The target is a response regulator receiver domain-containing protein from Chitinophaga. Its binding site combines a leucine-rich helical surface, acidic residues at one end, and a neighbouring loop.

Target sequence: MTRKILITESEVDIKLLLSSLLKKHYQISFVNDAKLLLEGAFEKPDLFILNSQLPDHNILEVCRRLKSDINTKEIPILIISASEDIDSLMEACPGDDFIRKPFSGSELLAKVHSAINTNITSK

Starting nanobody: QVQLVETGGGLVQAGGSLRLSCATSGFTFIILLSGWYRQAPGKERELVASILDDGDIYYADSVKGRFTISRDNAKNTISLEMNSLKPDDTAVYYCNIILRPSFFTRNWGQGTQVTVSS

Computed backbone of the complex, before any changes:
Amino acid sequence: MTRKILITESEVDIKLLLSSLLKKHYQISFVNDAKLLLEGAFEKPDLFILNSQLPDHNILEVCRRLKSDINTKEIPILIISASEDIDSLMEACPGDDFIRKPFSGSELLAKVHSAINTNITSK
Amino acid sequence: QVQLVETGGGLVQAGGSLRLSCATSGFTFIILLSGWYRQAPGKERELVASILDDGDIYYADSVKGRFTISRDNAKNTISLEMNSLKPDDTAVYYCNIILRPSFFTRNWGQGTQVTVSS
């Protein structure tokens, strides 16, 4: 069964680039607005990838909500962040991972692999 | 330094055509993504068309069938052929690229004005 990744991203060409990188190993879906994660309007993935640069709301609130919900709290979260946000994000998402911009495609692949497989081995 | 220079903008009557060109230089890496964005007065910048390194192409619904993006890697140019232009296409058009080693990092040109009169 191919593992599923849900990514918060609104720019279509970035979605295409992320898909090109990740679709070889994973099933990819996108949510344009992280607010939709707060509403529960998504199919449960095996990994969330959250971009801290989204303008509409606080990534910290999204992460806290996902970690407090019985349906999603066990799903790993990988946060894409600018460096000045990292300390606050670490407080909100303890035990999850971060990738700091700028990064390469191989760095993203390694982080995604680690996040998904760490969850599997912990069970 | 990475440089992107747009040319080919101008004033055209509705129904007319323009060809935009973007000369790229100052890098040795492979281009992962090339594209054109536009920004009309008082509006957010919007994606018009993109082309990936594997040749996959995206067009915004508003321009599909009228615009054609192409890339010439030997000349390091990105082109946008614009046909059947409408007044709503009036905007500053910007080319941009993403280079292989810096995922998510865009390099932008200065922009070229396209004005379509009714």
């Amino acid at each position: 069964m191919t593992r599923k990744i849900l990514i918060t991203e609104s720019e279509v060409d970035i979605k295409l680039l992320l898909s090109s990188l990740l679709k070889k190993h994973y099933q990819i879906s996108f949510v344009n607005d992280a607010k939709l994660l707060l509403e529960g309007a998504f199919e449960k993935p095996d990994l969330f990838i959250l971009n801290s640069q989204l303008p509409d709301h606080n990534i910290l609130e999204v992460c806290r909500r996902l970690k407090s919900d019985i349906n999603t709290k066990e799903i790993p979260i990988l946060i894409i962040s600018a460096s000045e946000d990292i300390d606050s994000l670490m407080e909100a998402c303890p035990g999850d991972d971060f990738i700091r911009k700028p990064f390469s495609g191989s760095e993203l692949l390694a982080k995604v692999h680690s996040a998904i497989n760490t969850n599997i081995t912990s069970k | 330094q990475v440089q992107l220079v747009e040319t080919g903008g101008g004033l055209v009557q509705a129904g007319g055509s323009l060809r935009l060109s973007c000369a790229t230089s100052g890098f040795t890496f492979i281009i992962l993504l090339s594209g054109w964005y536009r920004q009309a007065p008082g509006k957010e910048r919007e994606l018009v068309a993109s082309i990936l390194d594997d040749g996959d192409i995206y067009y915004a619904d508003s321009v599909k069938g009228r615009f054609t993006i192409s890339r010439d890697n030997a000349k390091n140019t990105i082109s946008l052929e614009m046909n059947s232009l409408k007044p709503d296409d009036t905007a500053v058009y910007y080319c941009n690229i993403i280079l292989r080693p810096s995922f998510f990092t865009r390099n932008w040109g200065q922009g070229t004005q396209v004005t379509v009169s009714s």

All structures and effects here come from a prediction model, and nothing was measured. Numbering runs sequentially along each chain rather than by an antibody scheme. Each trial mutates the incumbent, the best binder so far.

Binder L33, in CDR1, rests against target D13 and L17. Does L33I undermine what the incumbent does well? Yes, the prediction is worse, so leucine stays. Isoleucine reaches the same residues, but binder I98 loses target L17 and binder F104 loses target K101. Branching nearer the backbone may disturb the surrounding fit.

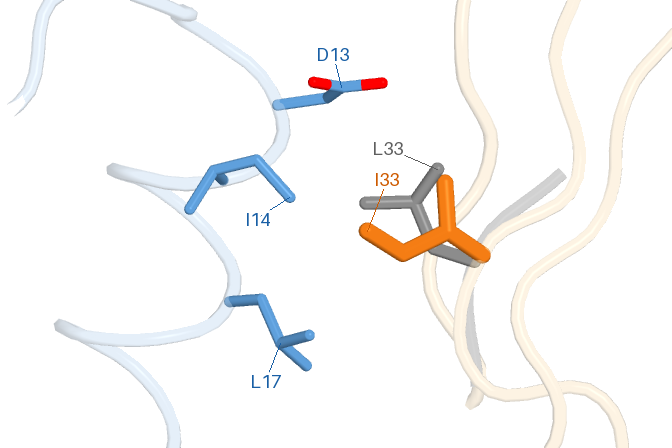
L33I is shown with the old side chain gray, the new one orange, and target D13, I14 and L17 blue. The close-ups each come from a single predicted structure, whose polar contacts are dashed; the description keeps to bonds found in a majority of the models.

True or false: L33H, replacing that same leucine against target D13 and L17, makes a weaker binder? True, by prediction. Histidine keeps both contacts and some packing appears elsewhere, while binder S50 loses its hydrogen bond to target D13. A polar ring probably suits this spot less well than leucine.

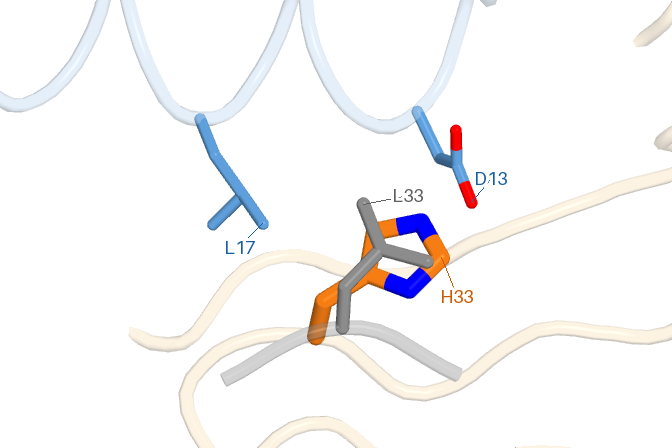
L33H appears beside target D13 and L17.

Binder S50, in CDR2, touches target D13 and hydrogen-bonds to it. How does S50N change binding? It erodes predicted binding, and serine stays. The complex cannot be modelled with confidence, so there are no reliable contacts to explain why.

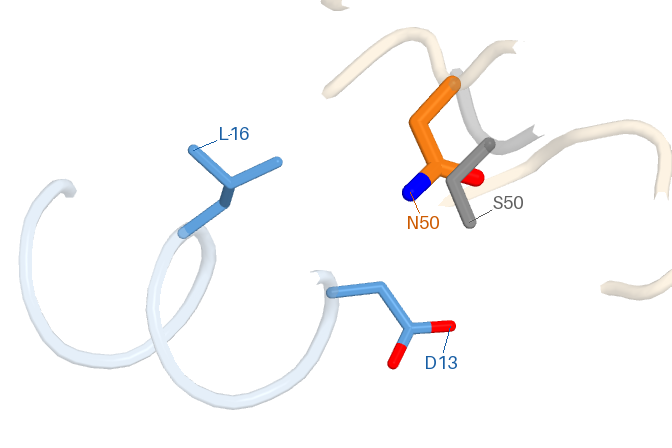
S50N is shown with target D13 and L16.

Binder L52, also in CDR2, leans on target L16. What should L52Y do to complex formation? It is predicted to disfavour it strongly. No dependable binding arrangement emerges; perhaps the larger ring does not fit against the helix.

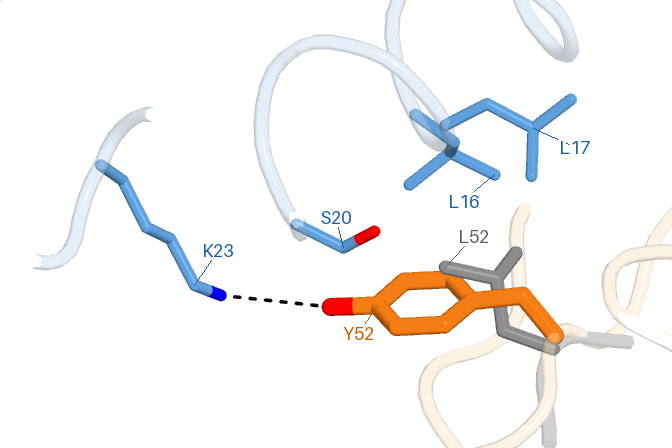
L52Y appears with target L16, L17, S20 and K23.

Binder P101, in CDR3, only grazes target F103 and S104. Does P101D undermine the incumbent's strengths? No, it is predicted to build on them, and it is carried forward. Aspartate makes the same glancing contacts, which leaves the gain unexplained, though added negative charge or a freer backbone could contribute.

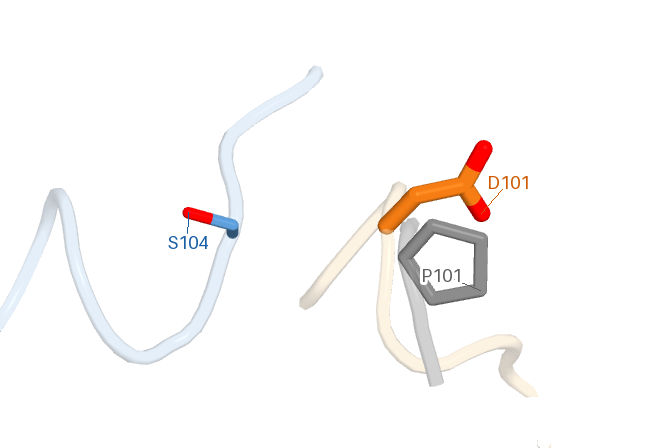
P101D is shown near target S104.

Next door, binder R100 brushes target S104 and G105. True or false: R100E weakens binding? False; predicted binding strengthens, and the mutation joins the incumbent. Glutamate lightly touches target F103, S104 and G105, while the binder's own F103 gains contact with target G105. Reversing the charge may help CDR3 settle against this loop.

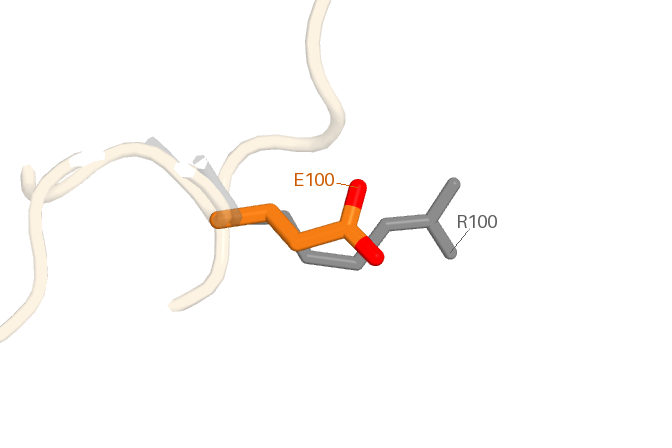
R100E is shown with no target residue close enough to draw.

Binder R106, in CDR3, forms salt bridges with target E11 and D13 and lies against I14. How does R106K change binding? It leaves predicted binding about as it is, so arginine stays. Lysine preserves those contacts, suggesting that either positive side chain serves, although binder S50 loses its hydrogen bond to target D13.

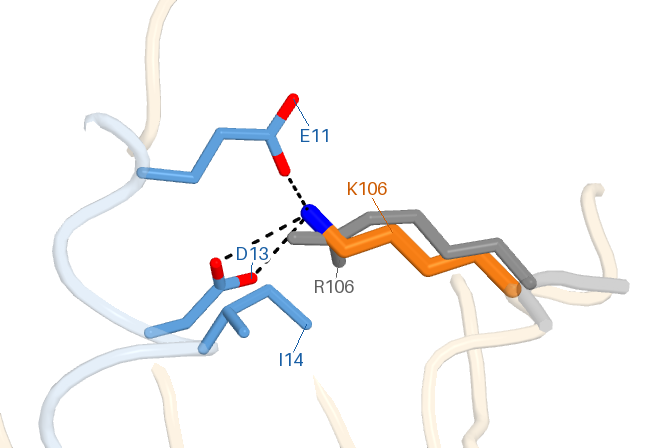
R106K appears with target E11, D13 and I14.

Binder L32, in CDR1, contacts target L17, while binder E100 skims target F103, S104 and G105. What would you predict for L32E/E100D? Complex formation is computed to be little affected, and neither mutation is kept. E32 scarcely reaches target L17, and D100 still skims target S104 and G105. Binder D54 gains a hydrogen bond to target S20 as binder F103 loses target L18, so gains and losses may cancel.

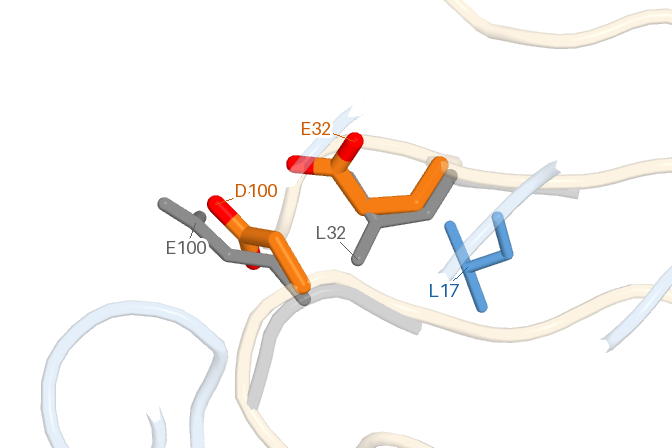
L32E/E100D is shown with target L17.

Binder F103 nestles among target L17, L18, L21, F103, G105 and L108, with a backbone-to-backbone hydrogen bond to target F103. Does F103Y undermine this? No, it keeps pace in the prediction, and phenylalanine stays. Tyrosine retains the backbone bond and most contacts, losing target L18 and L108 but adding S104. The shared aromatic ring probably does most of the work.

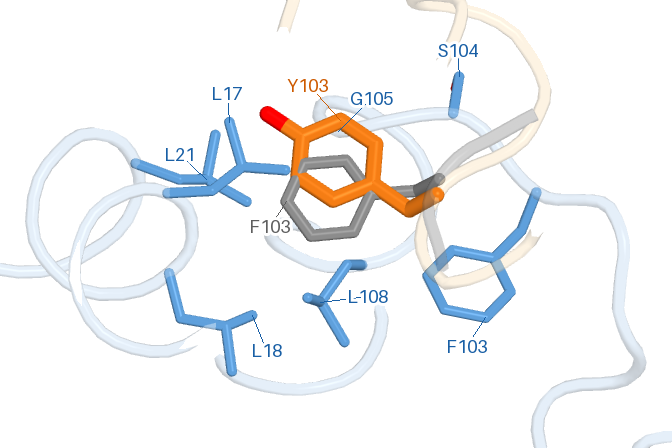
F103Y appears among target L17, L18, L21, F103, S104, G105 and L108.

Binder S50 hydrogen-bonds to target D13, and binder I98, in CDR3, touches target L17. True or false: S50N/I98F makes a weaker binder? False; predicted binding barely shifts, and the incumbent stands. N50 now meets target L16, F98 spans target D13, I14 and L17, and binder E100 gains a backbone hydrogen bond with target G105. Meanwhile, binder L47 loses target D13, binder F103 loses target L18, and binder R106 loses its bridge to target E11. The larger ring might offset S50N, which hurt alone, but the incumbent has also changed since then.

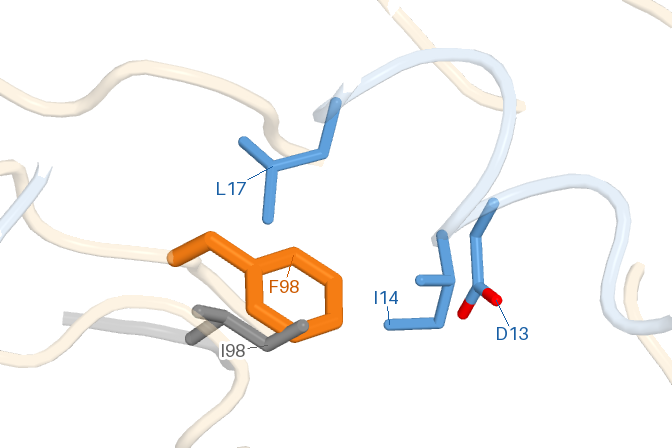
I98F is shown beside target D13, I14 and L17.

Return to binder L33, against target D13 and L17. How does L33K change binding? It erodes predicted binding severely. Lysine forms a salt bridge with target D13 but gives up L17, and binder S50 loses its hydrogen bond. New polar links, from binder D54 to target S20 and binder D56 to target K23, do not compensate. Together with isoleucine and histidine, this suggests that the position needs both leucine's shape and its nonpolar character.

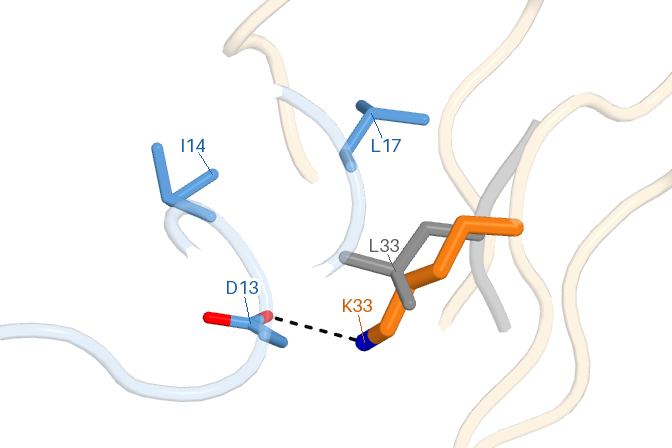
L33K appears with target D13, I14 and L17.

What should S50P, replacing the serine that hydrogen-bonds to target D13, do to complex formation? It is predicted to leave it essentially unaffected, so serine stays. Proline still touches target D13 without the hydrogen bond. That bond therefore seems dispensable, and its loss alone is unlikely to explain earlier setbacks.

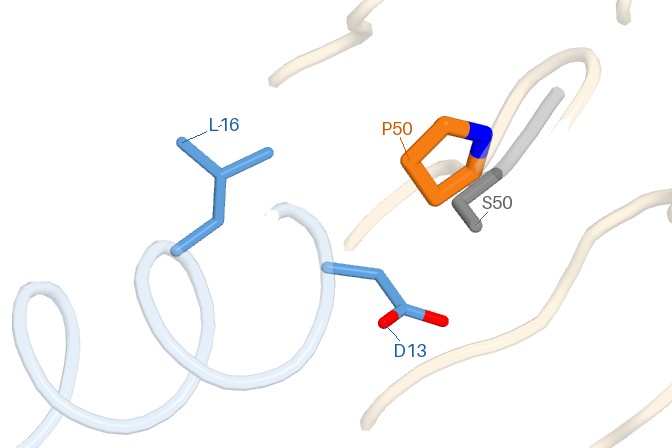
S50P is shown with target D13 and L16.

Binder L32 rests on target L17, and binder D54, in CDR2, just reaches target S20. Does L32V/D54N undermine the incumbent? No, it improves the prediction, and both mutations are carried forward. Valine and asparagine keep those respective contacts, while binder F103 loses target L18. The contacts do not explain the gain, and neither mutation can be credited alone.

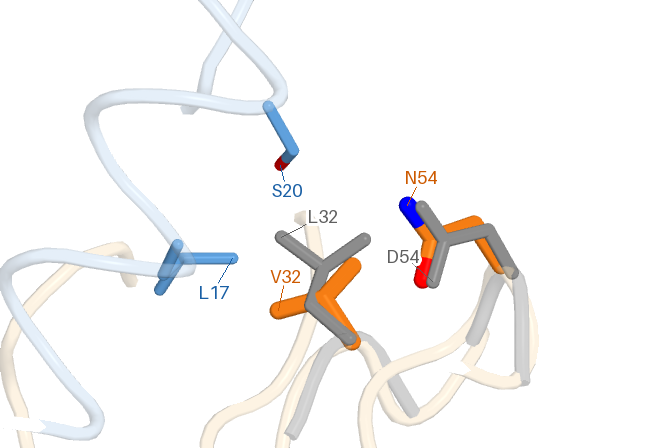
L32V/D54N appears beside target L17 and S20.

Binder S102, in CDR3, makes only faint contact with target P102 and F103. True or false: S102R weakens binding? False; modelled binding hardly moves, and serine stays. Arginine lies against target P102, but this apparently peripheral contact seems to add little.

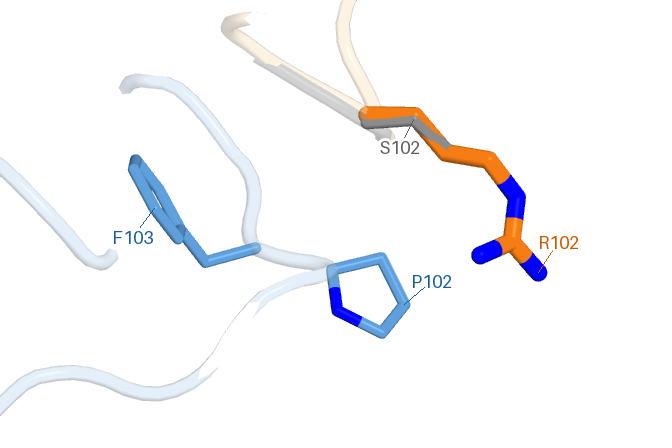
S102R is shown with target P102 and F103.

Binder F104, in CDR3, presses against target I14, L18, I80, K101 and F103. How does F104L change binding? It boosts predicted binding and is kept. Leucine retains the packing on target L18 and F103, and a backbone hydrogen bond forms to target K101. Binder E100 gains two hydrogen bonds to the backbone of target G105, and binder F103 gains target L108. The smaller side chain may let CDR3 sit closer to the target loop.

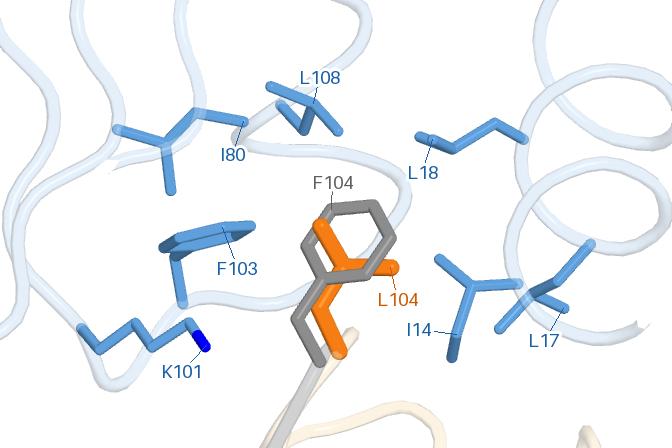
F104L appears among target I14, L17, L18, I80, K101, F103 and L108.

The best design overall carries L32V/D54N/R100E/P101D/F104L. It is predicted to be far better than the start, with a confidently modelled interface.

Final sequence: QVQLVETGGGLVQAGGSLRLSCATSGFTFIIVLSGWYRQAPGKERELVASILDNGDIYYADSVKGRFTISRDNAKNTISLEMNSLKPDDTAVYYCNIILEDSFLTRNWGQGTQVTVSS

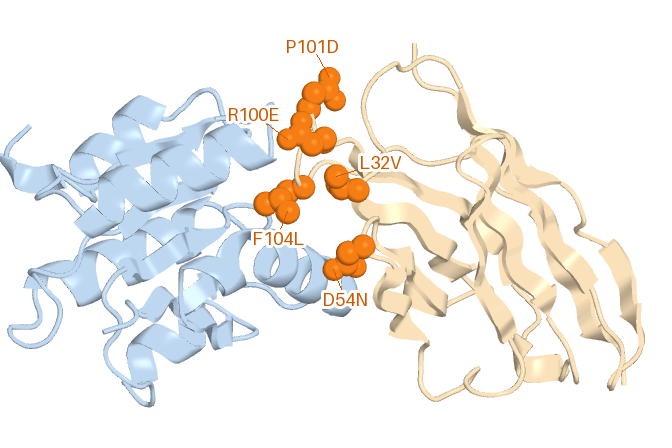
The whole final complex shows the target in pale blue and the binder in pale orange, with side chains that differ from the start as orange spheres.

So what does this target want? Along its helix, the predictions favour nonpolar side chains of the right shape: leucine at binder 33 against target D13 and L17, and leucine at binder 52 against target L16, supported by binder V32 and I98. Opposite target E11 and D13, arginine or lysine at binder 106 supplies positive charge.

At the target loop, they favour an aromatic ring at binder 103, leucine over phenylalanine at 104, and hydrogen bonds involving the backbone. Acidic residues at binder 100 and 101 outperform the originals, and N54 is favoured as tested, alongside V32. The predictions argue against isoleucine, histidine and especially lysine at binder 33, tyrosine at 52, and asparagine introduced alone at 50.